# Mutations in a nanobody directed at a polymerase nucleotidyl transferase domain

The binder covered a surface of helices, strands and loops on a polymerase nucleotidyl transferase domain-containing protein from an unclassified Magnetospirillum. Exposed hydrophobic side chains lay there alongside several acidic ones.

Target sequence: MAKLDDVLAVLRAHADELRARGVLHAGVFGSVARGEDTGESDVDVAVEFDPAHPVGLFQFVAIERTISDLLGSPVDMIELHEMSRPRFRQAVERDRVDAF

Starting nanobody: QVQLQESGGGLVQAGGSLRLSCAASGRTSSIHAMGWFRQAPGTEREFVAAIKVKYGVTYYADSVKGRFTISIDKAKNTVYLQMNSLKPEDTAVYYCAAVSYPGLDPSSIYWGQGTQVTVSS

Modelled complex:
């Protein structure tokens, strides 16, 4: 679990910066959150944006890149929506470990 | 290192439908997200829809929710935009975009040349 703890610590340390860019909440899911990562796994991050923040590919990619740079690891970031794929959303929420 | 080929644009009457396609070629195994933007004359390019390849999570601009559907055929590296209930306000050049990780650089974005969609009233 050293990687999960490291990831959470970095996200928490930068929470104000990420909130200023519209990230209300961030958590880790997937293999890192389950303690099943191999050390070369990408980090799966789930975020929730401020509802007033426009969802654009440029902004999404820029935030994902920022997190990847902060972590020093490849990141796959998703934004959860209640209306898309409820079974997937529930699985992510079940496994998610919140940073903020 | 990624090439995008758009198709499916054209002239359609209001209330009609069109399906746009965007086929990716080249280093496609590194493609991580694909999507669509549009630009009408005198406006900035605006986001329409995107799909993350790994989990199939989709995103839509508010102006198209409920009318447009993005999908992907991973075997063909092709993303589609099904556009229903078209309005004159949807008239624009539609651009396909792809985000890849060439090596370990997640910031690479590739663009198609665009396809014109014209919705007559």
């Amino acid at each position: 679990m050293a990687k999960l703890d490291d990831v959470l610590a970095v996200l928490r340390a930068h929470a104000d910066e990420l909130r200023a860019r519209g990230v209300l909440h961030a958590g880790v899911f997937g293999s890192v959150a389950r303690g099943e990562d191999t050390g070369e796994s990408d980090v799966d991050v789930a975020v929730e944006f401020d509802p007033a923040h426009p969802v654009g590919l440029f902004q999404f990619v820029a935030i994902e890149r920022t997190i990847s740079d902060l972590l020093g690891s490849p990141v796959d970031m998703i934004e959860l929506h209640e209306m898309s794929r409820p079974r997937f959303r529930q699985a992510v929420e079940r496994d998610r470990v919140d940073a903020f | 290192q990624v090439q995008l080929q758009e198709s499916g644009g054209g002239l359609v009457q209001a209330g009609g439908s069109l399906r746009l396609s965007c086929a990716a070629s080249g280093r496609t195994s590194s493609i991580h997200a694909m999507g669509w933007f549009r630009q009408a004359p005198g406006t900035e390019r605006e986001f329409v829809a995107a799909i993350k390849v790994k989990y199939g999570v989709t995103y839509y601009a508010d102006s198209v929710k409920g009318r447009f559907t993005i999908s992907i055929d991973k075997a063909k590296n092709t993303v589609y935009l099904q556009m229903n209930s078209l309005k004159p306000e949807d008239t624009a050049v539609y651009y396909c975009a792809a985000v890849s990780y060439p090596g370990l650089d997640p910031s690479s974005i590739y663009w198609g040349q665009g396809t014109q969609v014209t919705v007559s009233s």

All complexes were computational models, and every outcome was a prediction drawn from them rather than a measurement. Residues were numbered sequentially along each chain, without an antibody numbering scheme. Each candidate was made from, and compared with, the best design so far, called the reference.

## Gly56 to Asn

Mutating Gly56 to Asn in the binder's CDR2 was predicted to be neutral. Both residues only grazed target Arg85, so the added amide apparently found no useful partner. The starting design remained the reference.

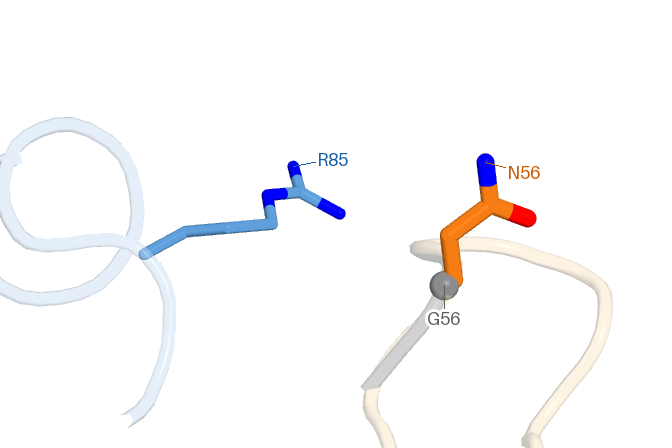
Gly56 to Asn near target Arg85, with the old side chain gray, the new one orange and target residues blue, as in every close-up. Throughout, dashed lines are the polar contacts of just the one model drawn; the text counts only contacts that most of the models share.

## Val57 to Ala and Ile109 to Phe

Together, Val57 to Ala in CDR2 and Ile109 to Phe in CDR3 were predicted to be deleterious, and neither was kept. Valine had rested against target Ile78 and Phe88, whereas alanine met Ile78 and Met83. Phe109 retained target Phe58 and added Leu57. Lost hydrophobic contact with Phe88 may have outweighed that gain, although the mutations were not separated.

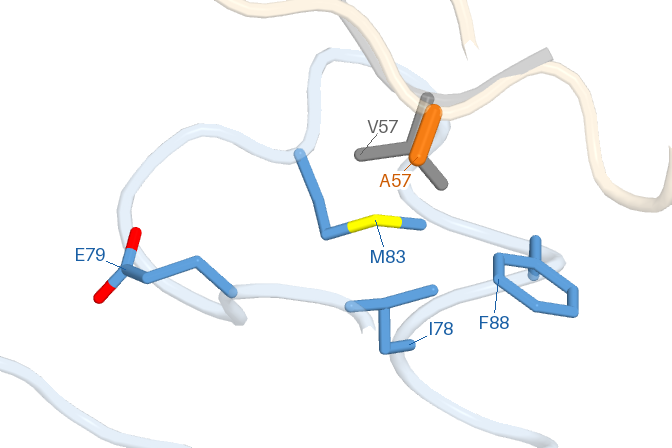
Val57 to Ala beside target Ile78, Met83 and Phe88.

## Tyr59 to Lys and Ile109 to Phe

A neutral effect was predicted for Tyr59 to Lys in CDR2 combined with Ile109 to Phe. Tyrosine had contacted target Phe60 and Glu79 and hydrogen-bonded to the Glu79 backbone. Lysine instead formed a salt bridge with Glu79 and touched Glu82. Phe109 spread across target Leu57, Phe58 and Val61, while binder Trp111 lost Phe58. Gains and losses may have cancelled, and the reference stood.

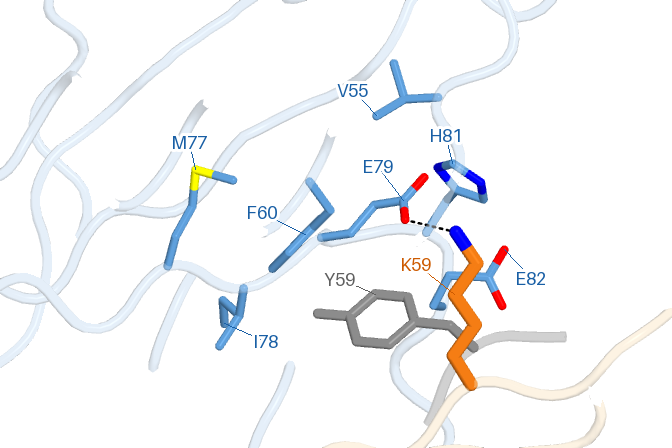
Tyr59 to Lys near target Phe60, Glu79 and Glu82.

## His32 to Asp and Ile109 to Phe

Pairing His32 to Asp in CDR1 with Ile109 to Phe was predicted to be beneficial, and this candidate became the reference. Histidine had hydrogen-bonded to target Glu64 and lain against Asp76. Aspartate placed a negative charge near both acids, an arrangement that did not explain the improvement.

Phe109 again added target Leu57 to its Phe58 contact. Hydrogen bonds also appeared from the backbones of binder Thr58 and Ser100 to target His81 and Arg65, respectively, and from binder Tyr101 to target Asp76. Neither mutation could be credited alone.

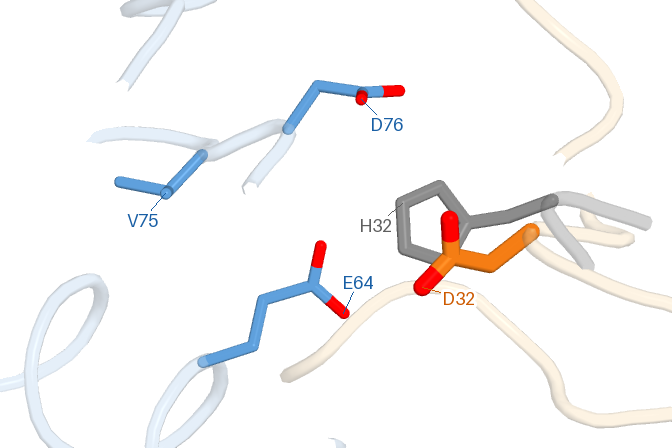
His32 to Asp beside target Glu64 and Asp76.

## Lys52 to Ser and Phe109 to Leu

The candidate carrying Lys52 to Ser in CDR2 and Phe109 to Leu was predicted to be strongly deleterious and was discarded. Lysine had formed salt bridges with target Glu64 and Asp76 and a hydrogen bond to the Met77 backbone, while Phe109 had covered Leu57 and Phe58. The mutant could not be placed reliably on the target. Losing a positive charge between two acids was a plausible cause, but the smaller residue at 109 may have contributed.

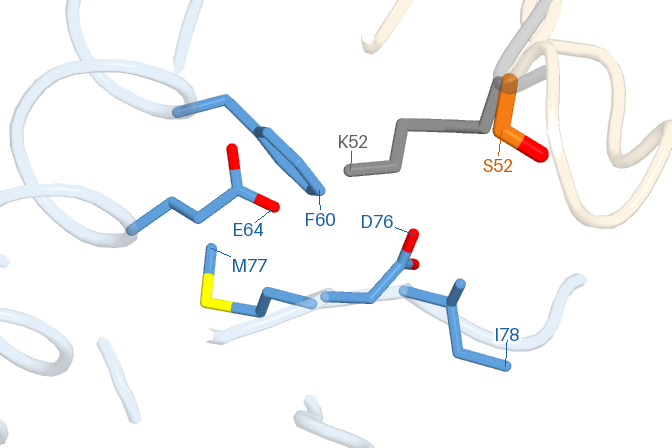
Lys52 to Ser near target Glu64, Asp76 and Met77, with the variant laid onto the earlier design's pose.

## Ala33 to Leu and Tyr101 to Gly

Ala33 to Leu in CDR1, together with Tyr101 to Gly in CDR3, was predicted to be strongly beneficial and gave a new reference. Leucine reached target Leu57, where alanine had made no persistent contact. Glycine gave up the tyrosine's hydrogen bond to target Asp76, and binder Lys54 and Phe109 lost Asp42 and Leu57, respectively. Added hydrophobic packing or a more adaptable CDR3 might have helped, but the contacts hardly accounted for so large a gain.

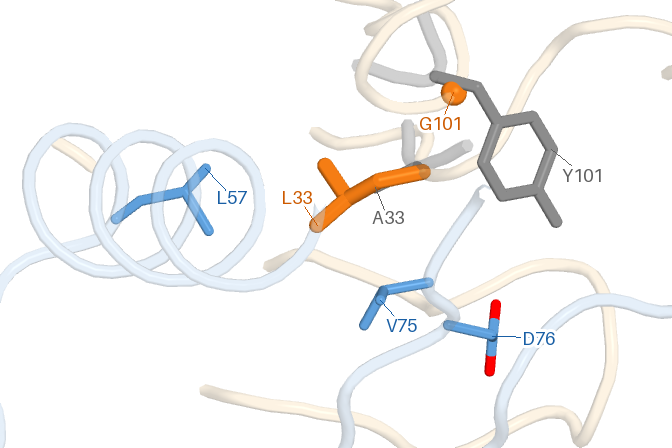
Ala33 to Leu and Tyr101 to Gly with target Leu57, Val75 and Asp76.

## Leu33 to Val

Shortening Leu33 to Val was predicted to be neutral, so leucine stayed. Valine only brushed target Leu57, while binder Lys54 regained its salt bridge with target Asp42 and the backbone of binder Asp105 bonded to target Arg65. Close packing between position 33 and Leu57 therefore seemed dispensable.

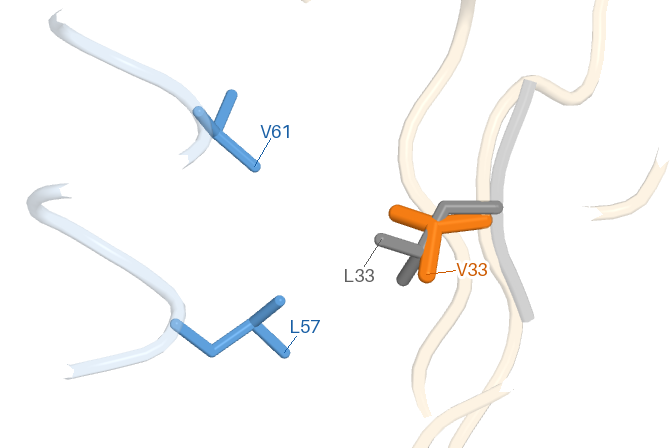
Leu33 to Val near target Leu57 and Val61.

## Tyr55 to Trp and Val57 to Ser

A strongly deleterious effect was predicted for Tyr55 to Trp with Val57 to Ser, both in CDR2, and the pair was dropped. Like tyrosine, tryptophan contacted target Phe29, Asp44 and Phe88 and hydrogen-bonded to Asp44. It also reached Ile78, but the backbone hydrogen bond to target Arg85 disappeared. Serine kept Ile78 and lost Phe88, as alanine had. Either the bulkier ring or a small polar residue on this hydrophobic patch could have been responsible.

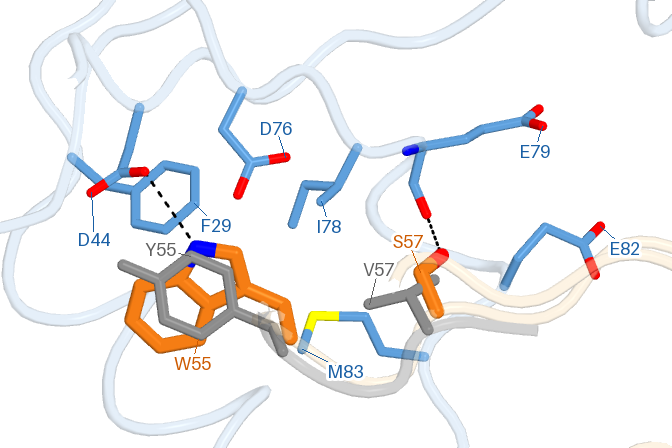
Tyr55 to Trp and Val57 to Ser near target Phe29, Asp44 and Ile78.

## Ser107 to Tyr

In CDR3, Ser107 to Tyr was predicted to be beneficial and was carried forward. Serine had scarcely reached target Arg65. Tyrosine lay along the helix at Glu64, Arg65 and Ser68 and hydrogen-bonded to the target backbone at Val75, apparently filling unused space. Binder Lys52 also gained target Ile78, Lys54 recovered Asp42, and Phe109 returned to Leu57.

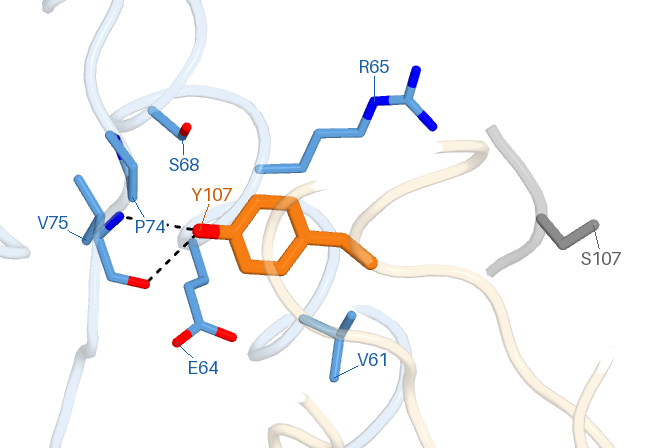
Ser107 to Tyr with target Glu64, Arg65, Ser68 and Val75, the old binder laid onto the new pose.

## Pro102 to Arg

Replacing Pro102 with Arg in CDR3 was predicted to be deleterious, and proline was retained. Proline had sat against target Pro74, whereas arginine found no stable partner. Binder Tyr107 also lost its contact with target Ser68 and its bond to Val75, suggesting that arginine disturbed the seating of the loop.

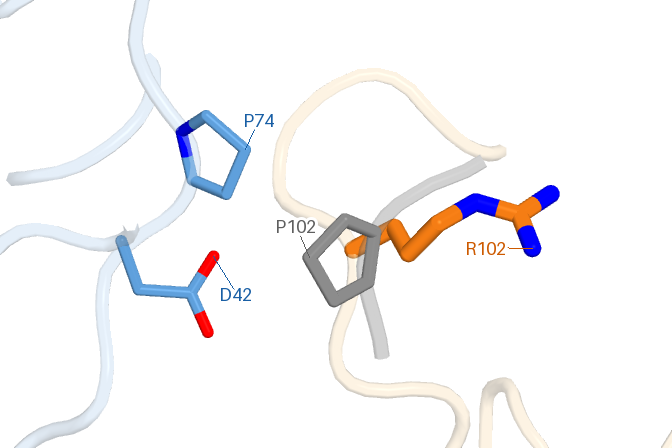
Pro102 to Arg near target Asp42 and Pro74.

## Tyr107 to Phe

Tyr107 to Phe, which removed only a hydroxyl, was predicted to be deleterious and was not adopted. The bond to the target's Val75 backbone vanished, and the ring no longer held against Glu64, Arg65 or Ser68. Binder Lys54 and Phe109 again lost Asp42 and Leu57. The hydroxyl thus appeared to anchor the ring on this polar surface.

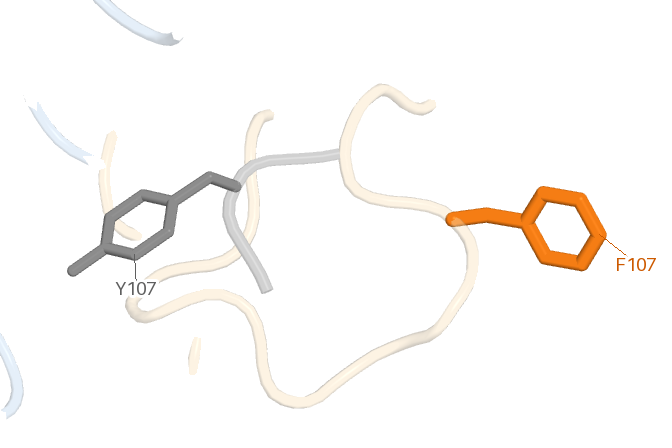
Tyr107 to Phe with the old binder laid onto the new pose and no target residue close enough to be drawn.

## Lys52 to Arg and Tyr59 to Trp

The combination of Lys52 to Arg and Tyr59 to Trp was predicted to be strongly deleterious, leaving the reference unchanged. Arginine preserved the bonds to target Glu64, Asp76 and Met77 but lost Ile78. Tyr59, which in the reference touched target Glu79 and His81 and bonded to the Glu79 backbone, gave way to a tryptophan lying on Leu57 and Phe60. Binder Lys54 traded its Asp42 salt bridge for one with Asp76. The larger side chains may have shifted CDR2, though their separate effects were unknown.

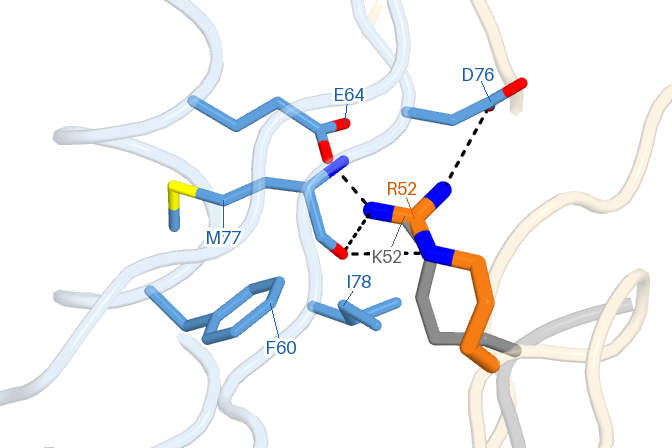
Lys52 to Arg among target Glu64, Asp76, Met77 and Ile78.

## Tyr55 to Thr and Val57 to Thr

Introducing both Tyr55 to Thr and Val57 to Thr was predicted to be strongly deleterious, and the candidate was set aside. The binder adopted a different pose in which neither threonine held a lasting contact. The original pair had covered target Phe29, Ile78 and Phe88 and bonded to Asp44 and Arg85. Two short polar side chains were probably unable to replace that largely hydrophobic cover.

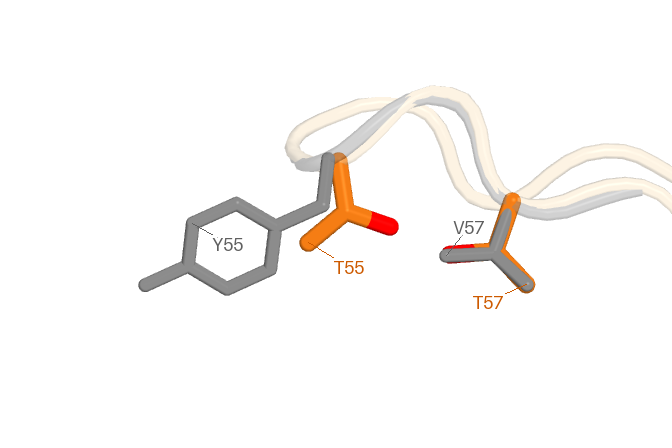
Tyr55 to Thr and Val57 to Thr with the old binder laid onto the new pose and no target residue near enough to be drawn.

## Leu33 to Tyr and Lys54 to Arg

Leu33 to Tyr with Lys54 to Arg in CDR2 was predicted to be strongly deleterious, and neither was retained. Tyrosine extended beyond target Leu57 to Phe60, Val61 and Glu64, hydrogen-bonding to the last. Arginine bridged target Asp44 and Asp76, where lysine had bridged Asp42 and Asp44. Binder Tyr55, Val57 and Tyr59 lost packing against Asp44, Ile78 and His81, respectively, so the new contacts may have come at the expense of CDR2.

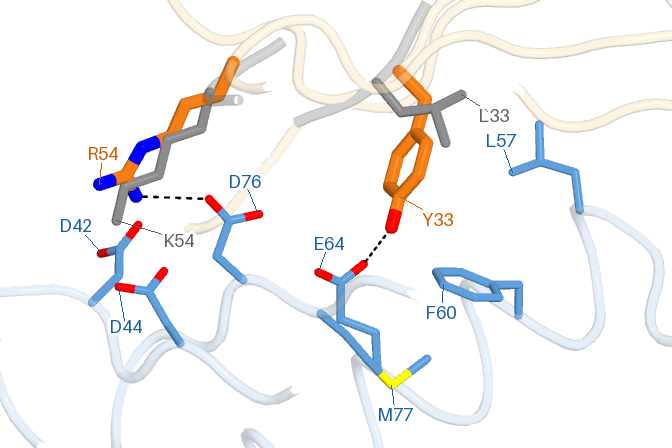
Leu33 to Tyr and Lys54 to Arg with target Asp42, Asp44, Leu57, Phe60, Glu64 and Asp76.

## Tyr55 to Phe and Pro102 to Phe

The prediction for Tyr55 to Phe with Pro102 to Phe was neutral, and the reference was kept. Phe55 lost the hydrogen bond to target Asp44 but preserved the ring's packing and the backbone bond to Arg85, and added Asp76. Phe102 only skimmed target Pro74. Binder Asp105 gained a salt bridge with target Arg65 as Lys54 lost Asp42. Unless these changes offset each other, neither the Tyr55 hydroxyl nor close contact with Pro74 was essential.

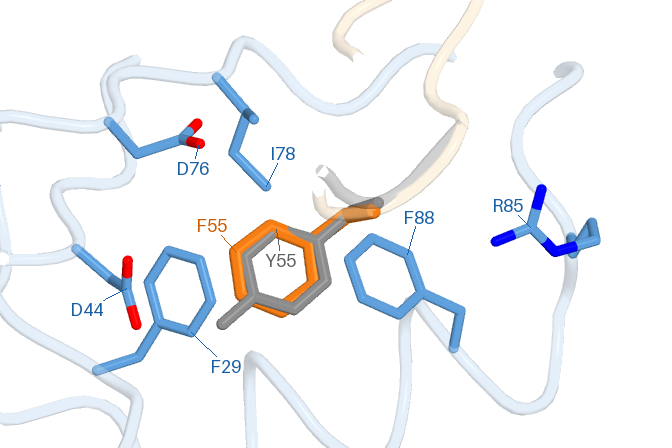
Tyr55 to Phe among target Phe29, Asp44, Arg85 and Phe88.

## Leu33 to Tyr

On its own, Leu33 to Tyr was predicted to be strongly deleterious and was rejected. The ring again reached past target Leu57 to Phe60, Val61 and Glu64. Binder Lys52 lost its bond to the target's Met77 backbone, and Lys54 switched its salt bridge from Asp42 to Asp76. Tyrosine seemed too bulky here, displacing neighboring interactions. It could alone have explained the earlier result with Lys54 to Arg, whose own effect remained unresolved.

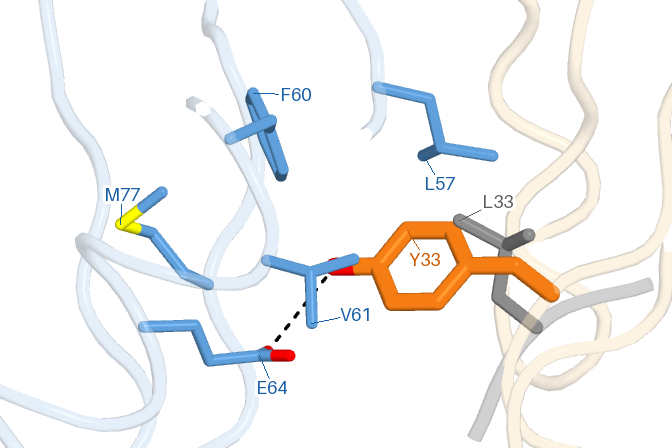
Leu33 to Tyr against target Leu57, Phe60, Val61 and Glu64.

## Final design and what the predictions favored

The best design carried His32 to Asp, Ala33 to Leu, Tyr101 to Gly, Ser107 to Tyr and Ile109 to Phe. It was predicted to bind far better than the starting nanobody, with a confidently modeled interface.

Final nanobody: QVQLQESGGGLVQAGGSLRLSCAASGRTSSIDLMGWFRQAPGTEREFVAAIKVKYGVTYYADSVKGRFTISIDKAKNTVYLQMNSLKPEDTAVYYCAAVSGPGLDPYSFYWGQGTQVTVSS

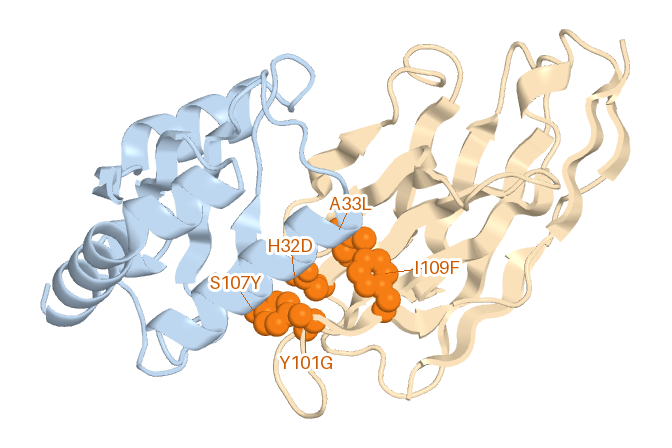
The final complex, with the target pale blue, the binder pale orange and side chains differing from the start shown as orange spheres.

The predictions favored hydrophobic cover over target Leu57, Phe58 and Val61, supplied by binder Leu33, Val99 and Phe109, with Phe37, Phe47, Ala50 and Trp111. Position 33 accepted leucine or valine. In CDR2, the best design kept lysines at 52 and 54 against target Asp42, Asp44, Glu64 and Asp76, and Tyr59 against Glu79. Tyrosine or phenylalanine at 55, with valine at 57, suited target Phe29, Ile78 and Phe88. Position 107 favored tyrosine, whose hydroxyl could reach the target's Val75 backbone.

The clearest mutations to avoid were tyrosine at 33, arginine at 102 and phenylalanine at 107. On the weaker evidence of paired mutations, the predictions also disfavored small or polar replacements at 57, tryptophan or threonine at 55, tryptophan at 59 and replacing Lys52. Additional contacts were no guarantee of improvement, particularly when neighboring interactions were lost.